# Design review: a minibinder against a Bacillota transcriptional repressor

The target is a transcriptional repressor from Bacillota, or possibly one domain of it.

Target sequence: MEVEVENKIFKIEEWIKASGYKCTAPRDTLIRLFVETKRHLRPEEIYMLTKAQGVSLPTVYRNIDLLKRIGVIKEIVIQKERYYELNMFSRKKLHIHFSCNQCGQIKEYLDSKIFRDMIEQRDYIEEVFHDDIEDVTIVMNGICDLCKERNHSDN

Starting binder sequence: NADKPLIKILKSLLDSMDKNRKRFFGKNSEEGKEALKRLRKKVKRWEKEEAAEPDKKAMKKMRSDMQDFLVALIDADSPNELIAAMKKFAKQ

Predicted complex (target, then binder):
Amino acid sequence: MEVEVENKIFKIEEWIKASGYKCTAPRDTLIRLFVETKRHLRPEEIYMLTKAQGVSLPTVYRNIDLLKRIGVIKEIVIQKERYYELNMFSRKKLHIHFSCNQCGQIKEYLDSKIFRDMIEQRDYIEEVFHDDIEDVTIVMNGICDLCKERNHSDN
Amino acid sequence: NADKPLIKILKSLLDSMDKNRKRFFGKNSEEGKEALKRLRKKVKRWEKEEAAEPDKKAMKKMRSDMQDFLVALIDADSPNELIAAMKKFAKQ
């Protein structure tokens, strides 16, 4: 029972209404899940976590599509899998994720120097190519520190 | 239906915040009302500028700042943090 969680849910509901949509019970269930878990989720995981509240898989997909369109959540593709997370975890609409090719570990980088450098590149691209970039997601693939240590020790 | 432009979404949110001042601002309702007034004036000015020259670099920066503000609105953990975010956005 945290007032912060309920206040965030209320504000997201107002965003949905401001976008021209209603807050249905399944939609509120999904919003609560995203606010409470604070991590990116696959559609199947969302379904498994909400089916006890009566949310069907088609309803999960329809609401993912809606919430993505209005900017409440963001789609991230990591190793050919689609994940979803709240946009409110990004201050500049810049998401930098790492995925380990060996163990599948996923990390998110939150470093101010990295953010500044990537924002400069976004601005350069907009200036040169005249596109309007609304969001930037970077997925880096490689070998994590734990897997590097394991590989080194096996030598 | 077609999705609303970001500036119209923001206008609707400001209306909602004004209607729900106690829920958004708690006991800081009068300070919130003043912050809303300043934001409405800024948003109205931006709407006119966007309609006149929608492709300029300044308008793209403005739209990015609006998105950042919408996220900051949700991310604020207290009425004081919300009002601070509104004041910061109004000065930009």

Every structure and outcome here is computed, with a prediction rather than an assay deciding each verdict.

## 1. S16A

S16A is likely to benefit binding relative to the starting design. Ser16, in the binder's first helix, hydrogen bonds to target Glu14, whereas alanine only grazes that residue. The hydrogen bond is evidently dispensable, perhaps because a small, helix-favoring side chain is worth more here than an exposed polar contact. This variant becomes the incumbent.

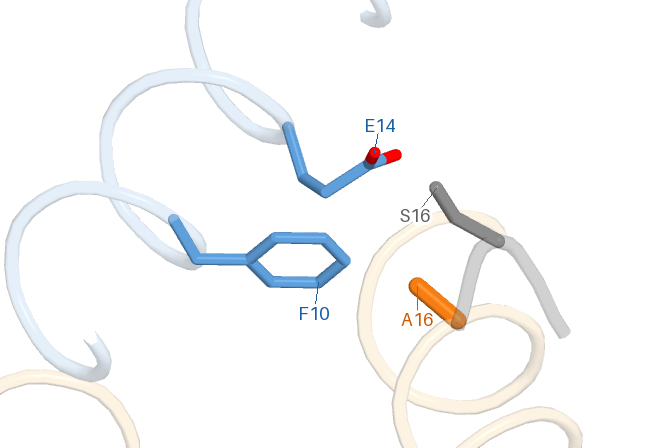
S16A beside target Phe10 and Glu14, with the old side chain in gray, the new one in orange and target residues in blue. Dashes in these pictures mark polar contacts in a single prediction; some don't hold up in repeat predictions, and the text doesn't count them.

## 2. R23W and A72E

Swapping in R23W and A72E is predicted to leave a much weaker binder. Arg23, in helix 2, hydrogen bonds to target Asn7 and the backbone of Glu6, and lies against Phe10. Ala72, in helix 4, has no consistent contact. The variant cannot be placed reliably on the target. Tryptophan lacks arginine's flexible, hydrogen-bonding reach, but either substitution could be responsible. The incumbent stays.

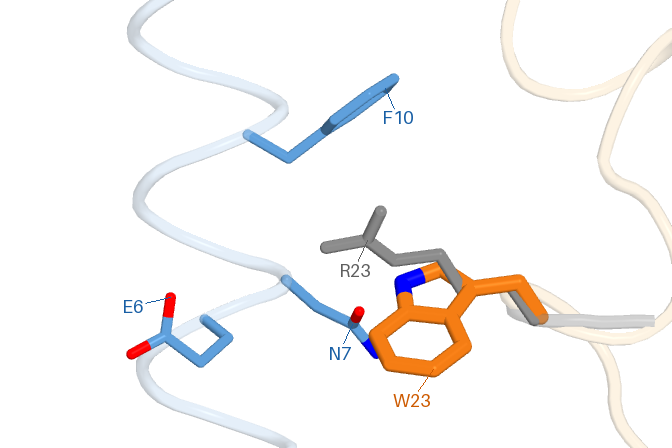
R23W near target Glu6, Asn7 and Phe10, with the variant laid onto the earlier design's pose.

## 3. D77E

D77E carries a flag for a predicted loss of affinity. Asp77, in the loop after helix 4, forms a salt bridge with target Lys8. Glutamate loses that bridge and sits near the like-charged target Glu4, so the extra methylene seems to misplace the charge. A new salt bridge between binder Asp75 and target Arg91 does not appear to compensate, and Asp77 is retained.

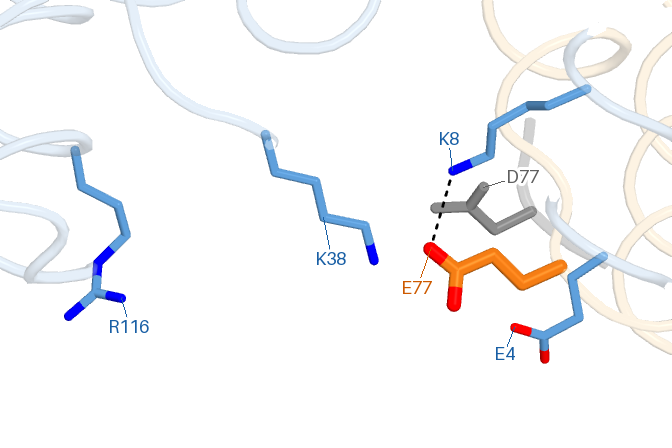
D77E with target Glu4, Lys8, Lys38 and Arg116.

## 4. I9L

In predicted binding, the I9L variant is severely impaired. Ile9, in helix 1, rests against target Ala18, and with leucine no dependable binding arrangement emerges. The two side chains are similar in size and hydrophobicity, which suggests that shape matters here. The substitution is dropped.

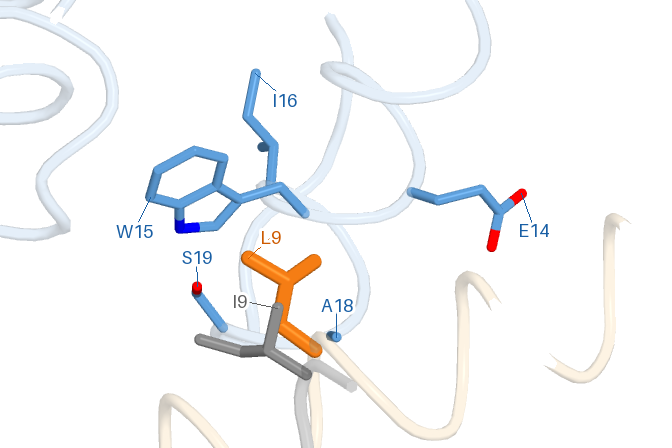
I9L near target Glu14, Trp15, Ile16, Ala18 and Ser19, with the variant laid onto the earlier design's pose.

## 5. I74V

The binder with I74V is expected to bind more avidly than the incumbent. Ile74, near the end of helix 4, touches target Lys8, Ile12 and Trp15. Valine keeps the Ile12 and Trp15 contacts, lies against target Lys11 and hydrogen bonds to it through the binder's backbone. The shorter side chain plausibly lets the helix end settle closer while still filling a hydrophobic site. I74V is carried forward.

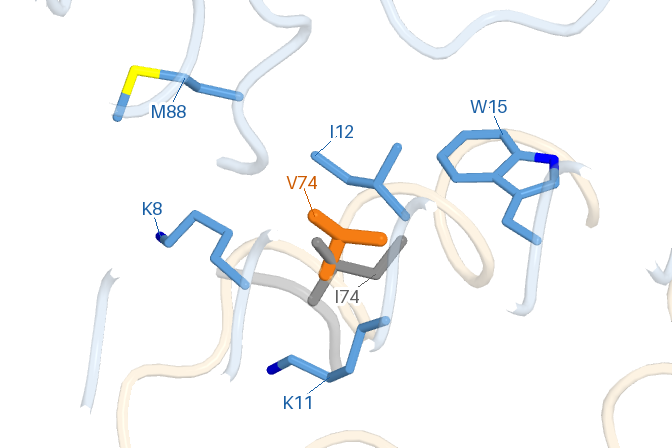
I74V among target Lys8, Lys11, Ile12, Trp15 and Met88.

## 6. I9Y and F24Y

If I9Y and F24Y are engineered into this binder, the target is predicted to find it a far looser partner. Ile9 meets target Ala18 and Ser19, while Phe24, in helix 2, covers target Phe10, Lys11 and Glu14. With both tyrosines, the placement of the binder becomes uncertain. A bulky ring at position 9 could crowd the target helix, or a hydroxyl at 24 could be buried without a partner. The step cannot separate these possibilities, and neither substitution is kept.

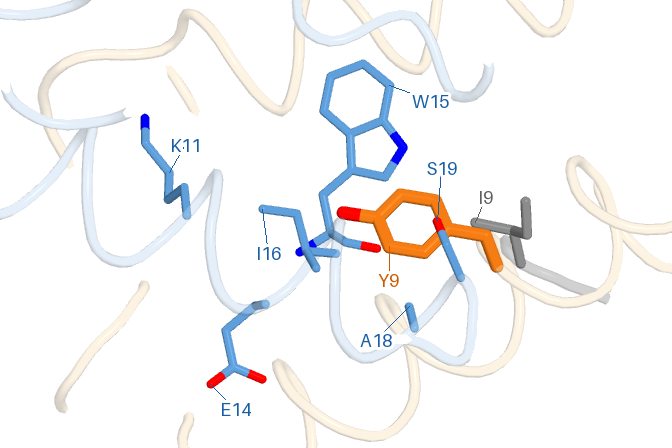
I9Y near target Lys11, Glu14, Trp15, Ile16, Ala18 and Ser19, with the variant laid onto the earlier design's pose.

## 7. P5Q

P5Q is likely to be strongly detrimental to binding. Neither proline nor glutamine at this N-terminal loop position holds a contact with the target, but the neighbors suffer. Binder Asp3 loses its hydrogen bond to target Tyr21 and its salt bridge with Arg69, and binder Lys4 loses its hydrogen bond to the backbone of target Ala18. Proline's rigidity may be what positions this segment, and Pro5 stays.

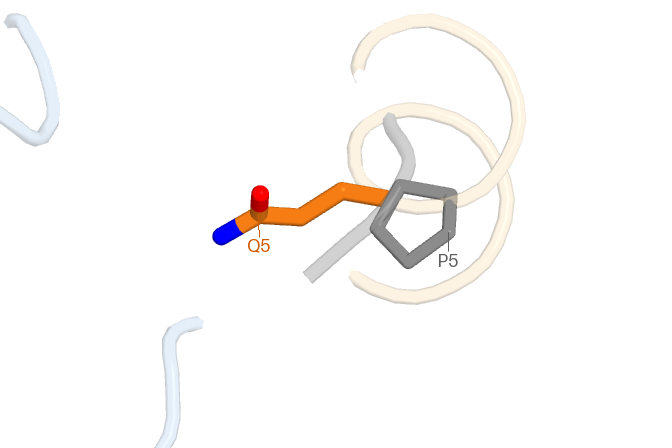
P5Q, with the old binder laid onto the new pose and no target residue close enough to draw.

## 8. L13T

Swapping in L13T is expected to weaken the binder greatly. Leu13, in helix 1, leans on target Glu14, while threonine makes no lasting contact. Binder Phe24 also loses Glu14, and Asp75 loses a hydrogen bond to the backbone of target Phe89. A shorter, more polar residue that is less suited to a helix probably loosens the surrounding interface. The incumbent is unchanged.

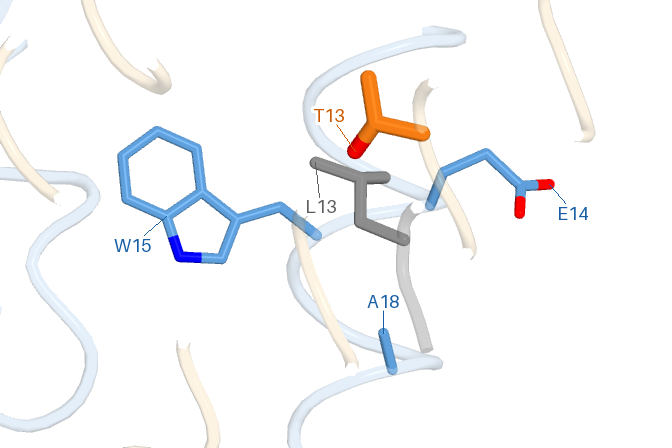
L13T with target Glu14, Trp15 and Ala18.

## 9. I9P and L36I

I9P with L36I is flagged for a predicted gain in affinity. Ile9 touches target Ala18 and Ser19, whereas proline touches Trp15 and Ser19. Position 36, in helix 3, stays clear of the target with either residue.

The binder repositions, bringing its Leu6 against target Trp15 and Ile70 and its Leu13 against Trp15. Binder Asp3 and Lys4 give up their polar contacts with target Tyr21, Arg69 and Ala18, so those are not essential in this arrangement. Compact proline may allow an approach that leucine and tyrosine do not, although its effect cannot be separated from that of L36I. Both enter the incumbent.

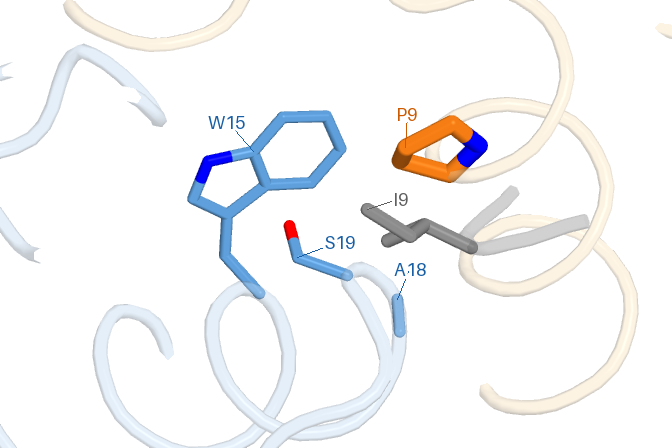
I9P with target Trp15, Ala18 and Ser19.

## 10. K88F

As modelled, binding of the K88F variant is impaired. Lys88, in helix 5, does not engage the target, while phenylalanine reaches target Arg116, Ile119 and Glu120. Meanwhile, binder Leu6 loses target Ile70, and Gln67 loses a hydrogen bond to the backbone of target Gly71. The new patch may come at the expense of the established interface. The variant is set aside.

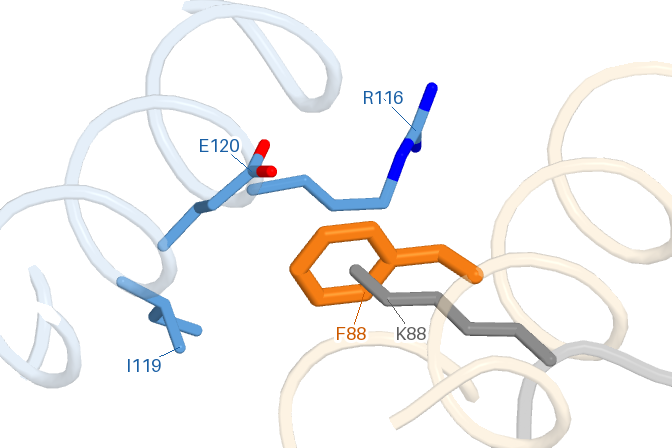
K88F with target Arg116, Ile119 and Glu120.

## 11. K88F and K91A

The binder with K88F and K91A is predicted to bind far less avidly than the incumbent. Neither helix 5 position has a persistent target contact before or after, and binder Leu6 again loses target Ile70. Adding K91A appears to deepen the loss seen with K88F alone, though the contacts do not explain its size. The pair is discarded.

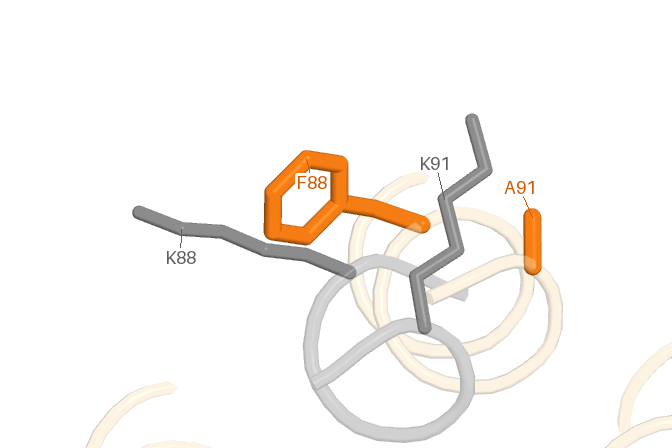
K88F and K91A, with no target residue close enough to draw.

## 12. S29P

With S29P engineered in, the target is expected to find the binder a looser partner. Position 29, in helix 3, is away from the target as either serine or proline. Even so, binder Leu6 and Gln67 lose their contacts with target Ile70 and Gly71, respectively. Any effect is presumably indirect, perhaps through a constrained backbone. Ser29 remains.

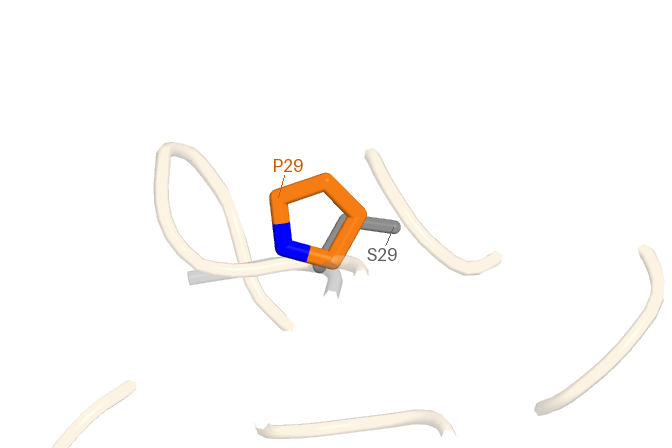
S29P, with the old binder laid onto the new pose and no target residue close enough to draw.

## 13. A35L and K88F

A35L with K88F is likely to benefit binding relative to the incumbent. Neither Ala35 nor Lys88 contacts the target beforehand. Leu35, in helix 3, still does not, but binder Phe88 now meets target Phe89 in an aromatic pairing. The binder reseats, with its Lys4 against target Ile70, Pro5 against Ser19, and Pro9 moving from Ser19 to Ala18. Binder Leu6 leaves target Trp15 and Ile70.

Since K88F alone is predicted to hurt this same incumbent, adding A35L is what reverses the outcome. Leucine may alter how the binder's helices fit together, though A35L is not tested alone. Both substitutions are carried forward.

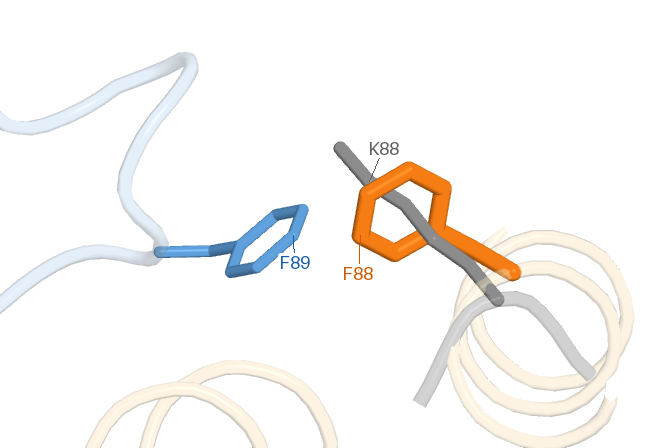
K88F with target Phe89, with the old binder laid onto the new pose.

## 14. L70F

Swapping in L70F is predicted to leave a much weaker binder. Leu70, in helix 4, sits against target Trp15. Phenylalanine keeps that contact and adds target Phe89, but the binder moves. Its Pro5, Asp68 and Val71 lose target Ser19, Phe89 and Asn87, respectively, and its Asp77 comes near the like-charged target Glu4. Binder Arg23 does gain a hydrogen bond to the backbone of target Glu6, but the ring seems too large for the existing fit. Leu70 stays.

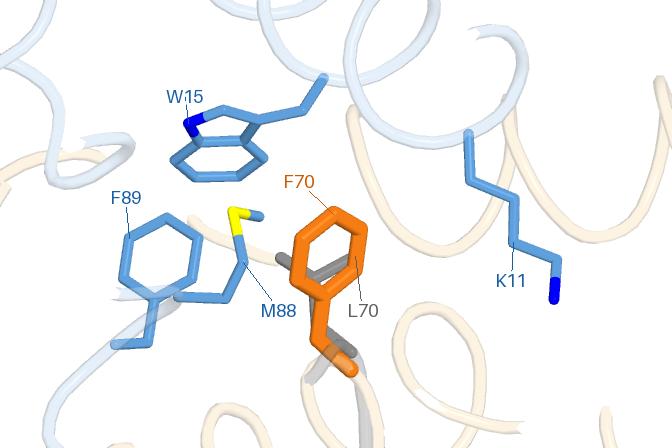
L70F with target Lys11, Trp15, Met88 and Phe89, with the old binder laid onto the new pose.

## 15. A72I

A72I carries a flag for a large predicted loss of affinity. In the incumbent, Ala72 of helix 4 touches target Phe89. Isoleucine loses that contact, as do binder Asp68 and Phe88, and the backbone of Asp75 no longer hydrogen bonds to target Lys8. The displaced binder gains a salt bridge from its Lys60 to target Asp132. The branched side chain probably takes up room that the target's Phe89 ring needs, and the substitution is not kept.

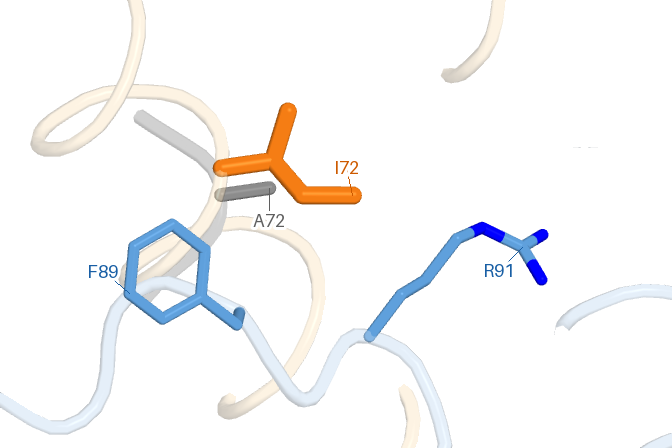
A72I with target Phe89 and Arg91.

## 16. R23E

In predicted binding, the R23E variant is severely impaired. Arg23 hydrogen bonds to target Asn7 and lies along Asn7 and Phe10, while glutamate holds no contact. Binder Ala16 also loses target Glu14, and Asp68 loses target Phe89. A shorter, negative side chain is plausibly a poor match for a helix that carries target Glu6 and Glu14. The incumbent stands.

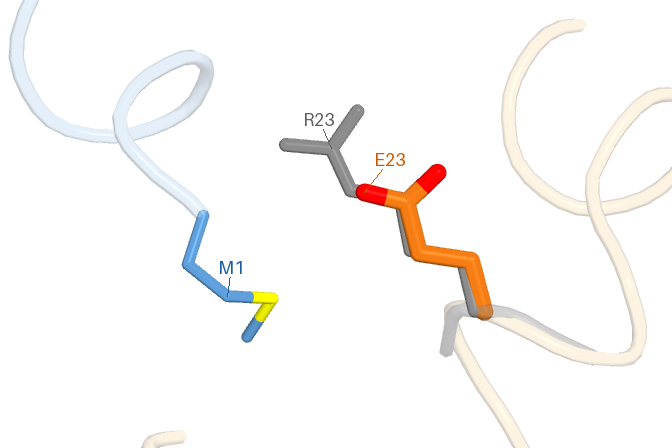
R23E with target Met1, with the old binder laid onto the new pose.

## The final design

The best design comes from step 13 and carries I9P, S16A, A35L, L36I, I74V and K88F. It is predicted to bind far better than the starting design, and its interface is modelled with confidence.

Final binder sequence: NADKPLIKPLKSLLDAMDKNRKRFFGKNSEEGKELIKRLRKKVKRWEKEEAAEPDKKAMKKMRSDMQDFLVALVDADSPNELIAAMKFFAKQ

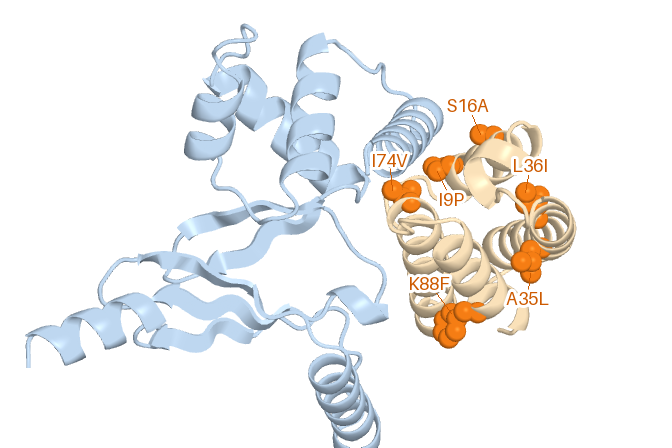
The whole final complex, with the target in pale blue, the binder in pale orange and the side chains that differ from the start as orange spheres.

## What this target wants

The predictions favor a binder that covers the target's N-terminal helix, from Asn7 to Ser19, and the loop from Asn87 to Phe89. Target Trp15 is best served by compact or moderate nonpolar side chains, here binder Pro9, Leu70, Val71 and Val74. Further along that target helix, the favored binder residues are Leu13 against Lys11, a small Ala16 by Phe10 and Glu14, and Arg23 and Phe24 over Asn7 and Phe10.

At the end of binder helix 4, the models favor backbone hydrogen bonds to target Lys11 and salt bridges from Asp75 and Asp77 to target Lys8. Target Phe89 suits a small Ala72 and an aromatic Phe88 on the binder, the latter only alongside Leu35.

The predictions disfavor added bulk at binder positions 70 and 72, leucine at 9, threonine at 13, and glutamate at 23 or 77. They also favor keeping Pro5 and Ser29, since a substitution away from direct contact can still disturb the interface.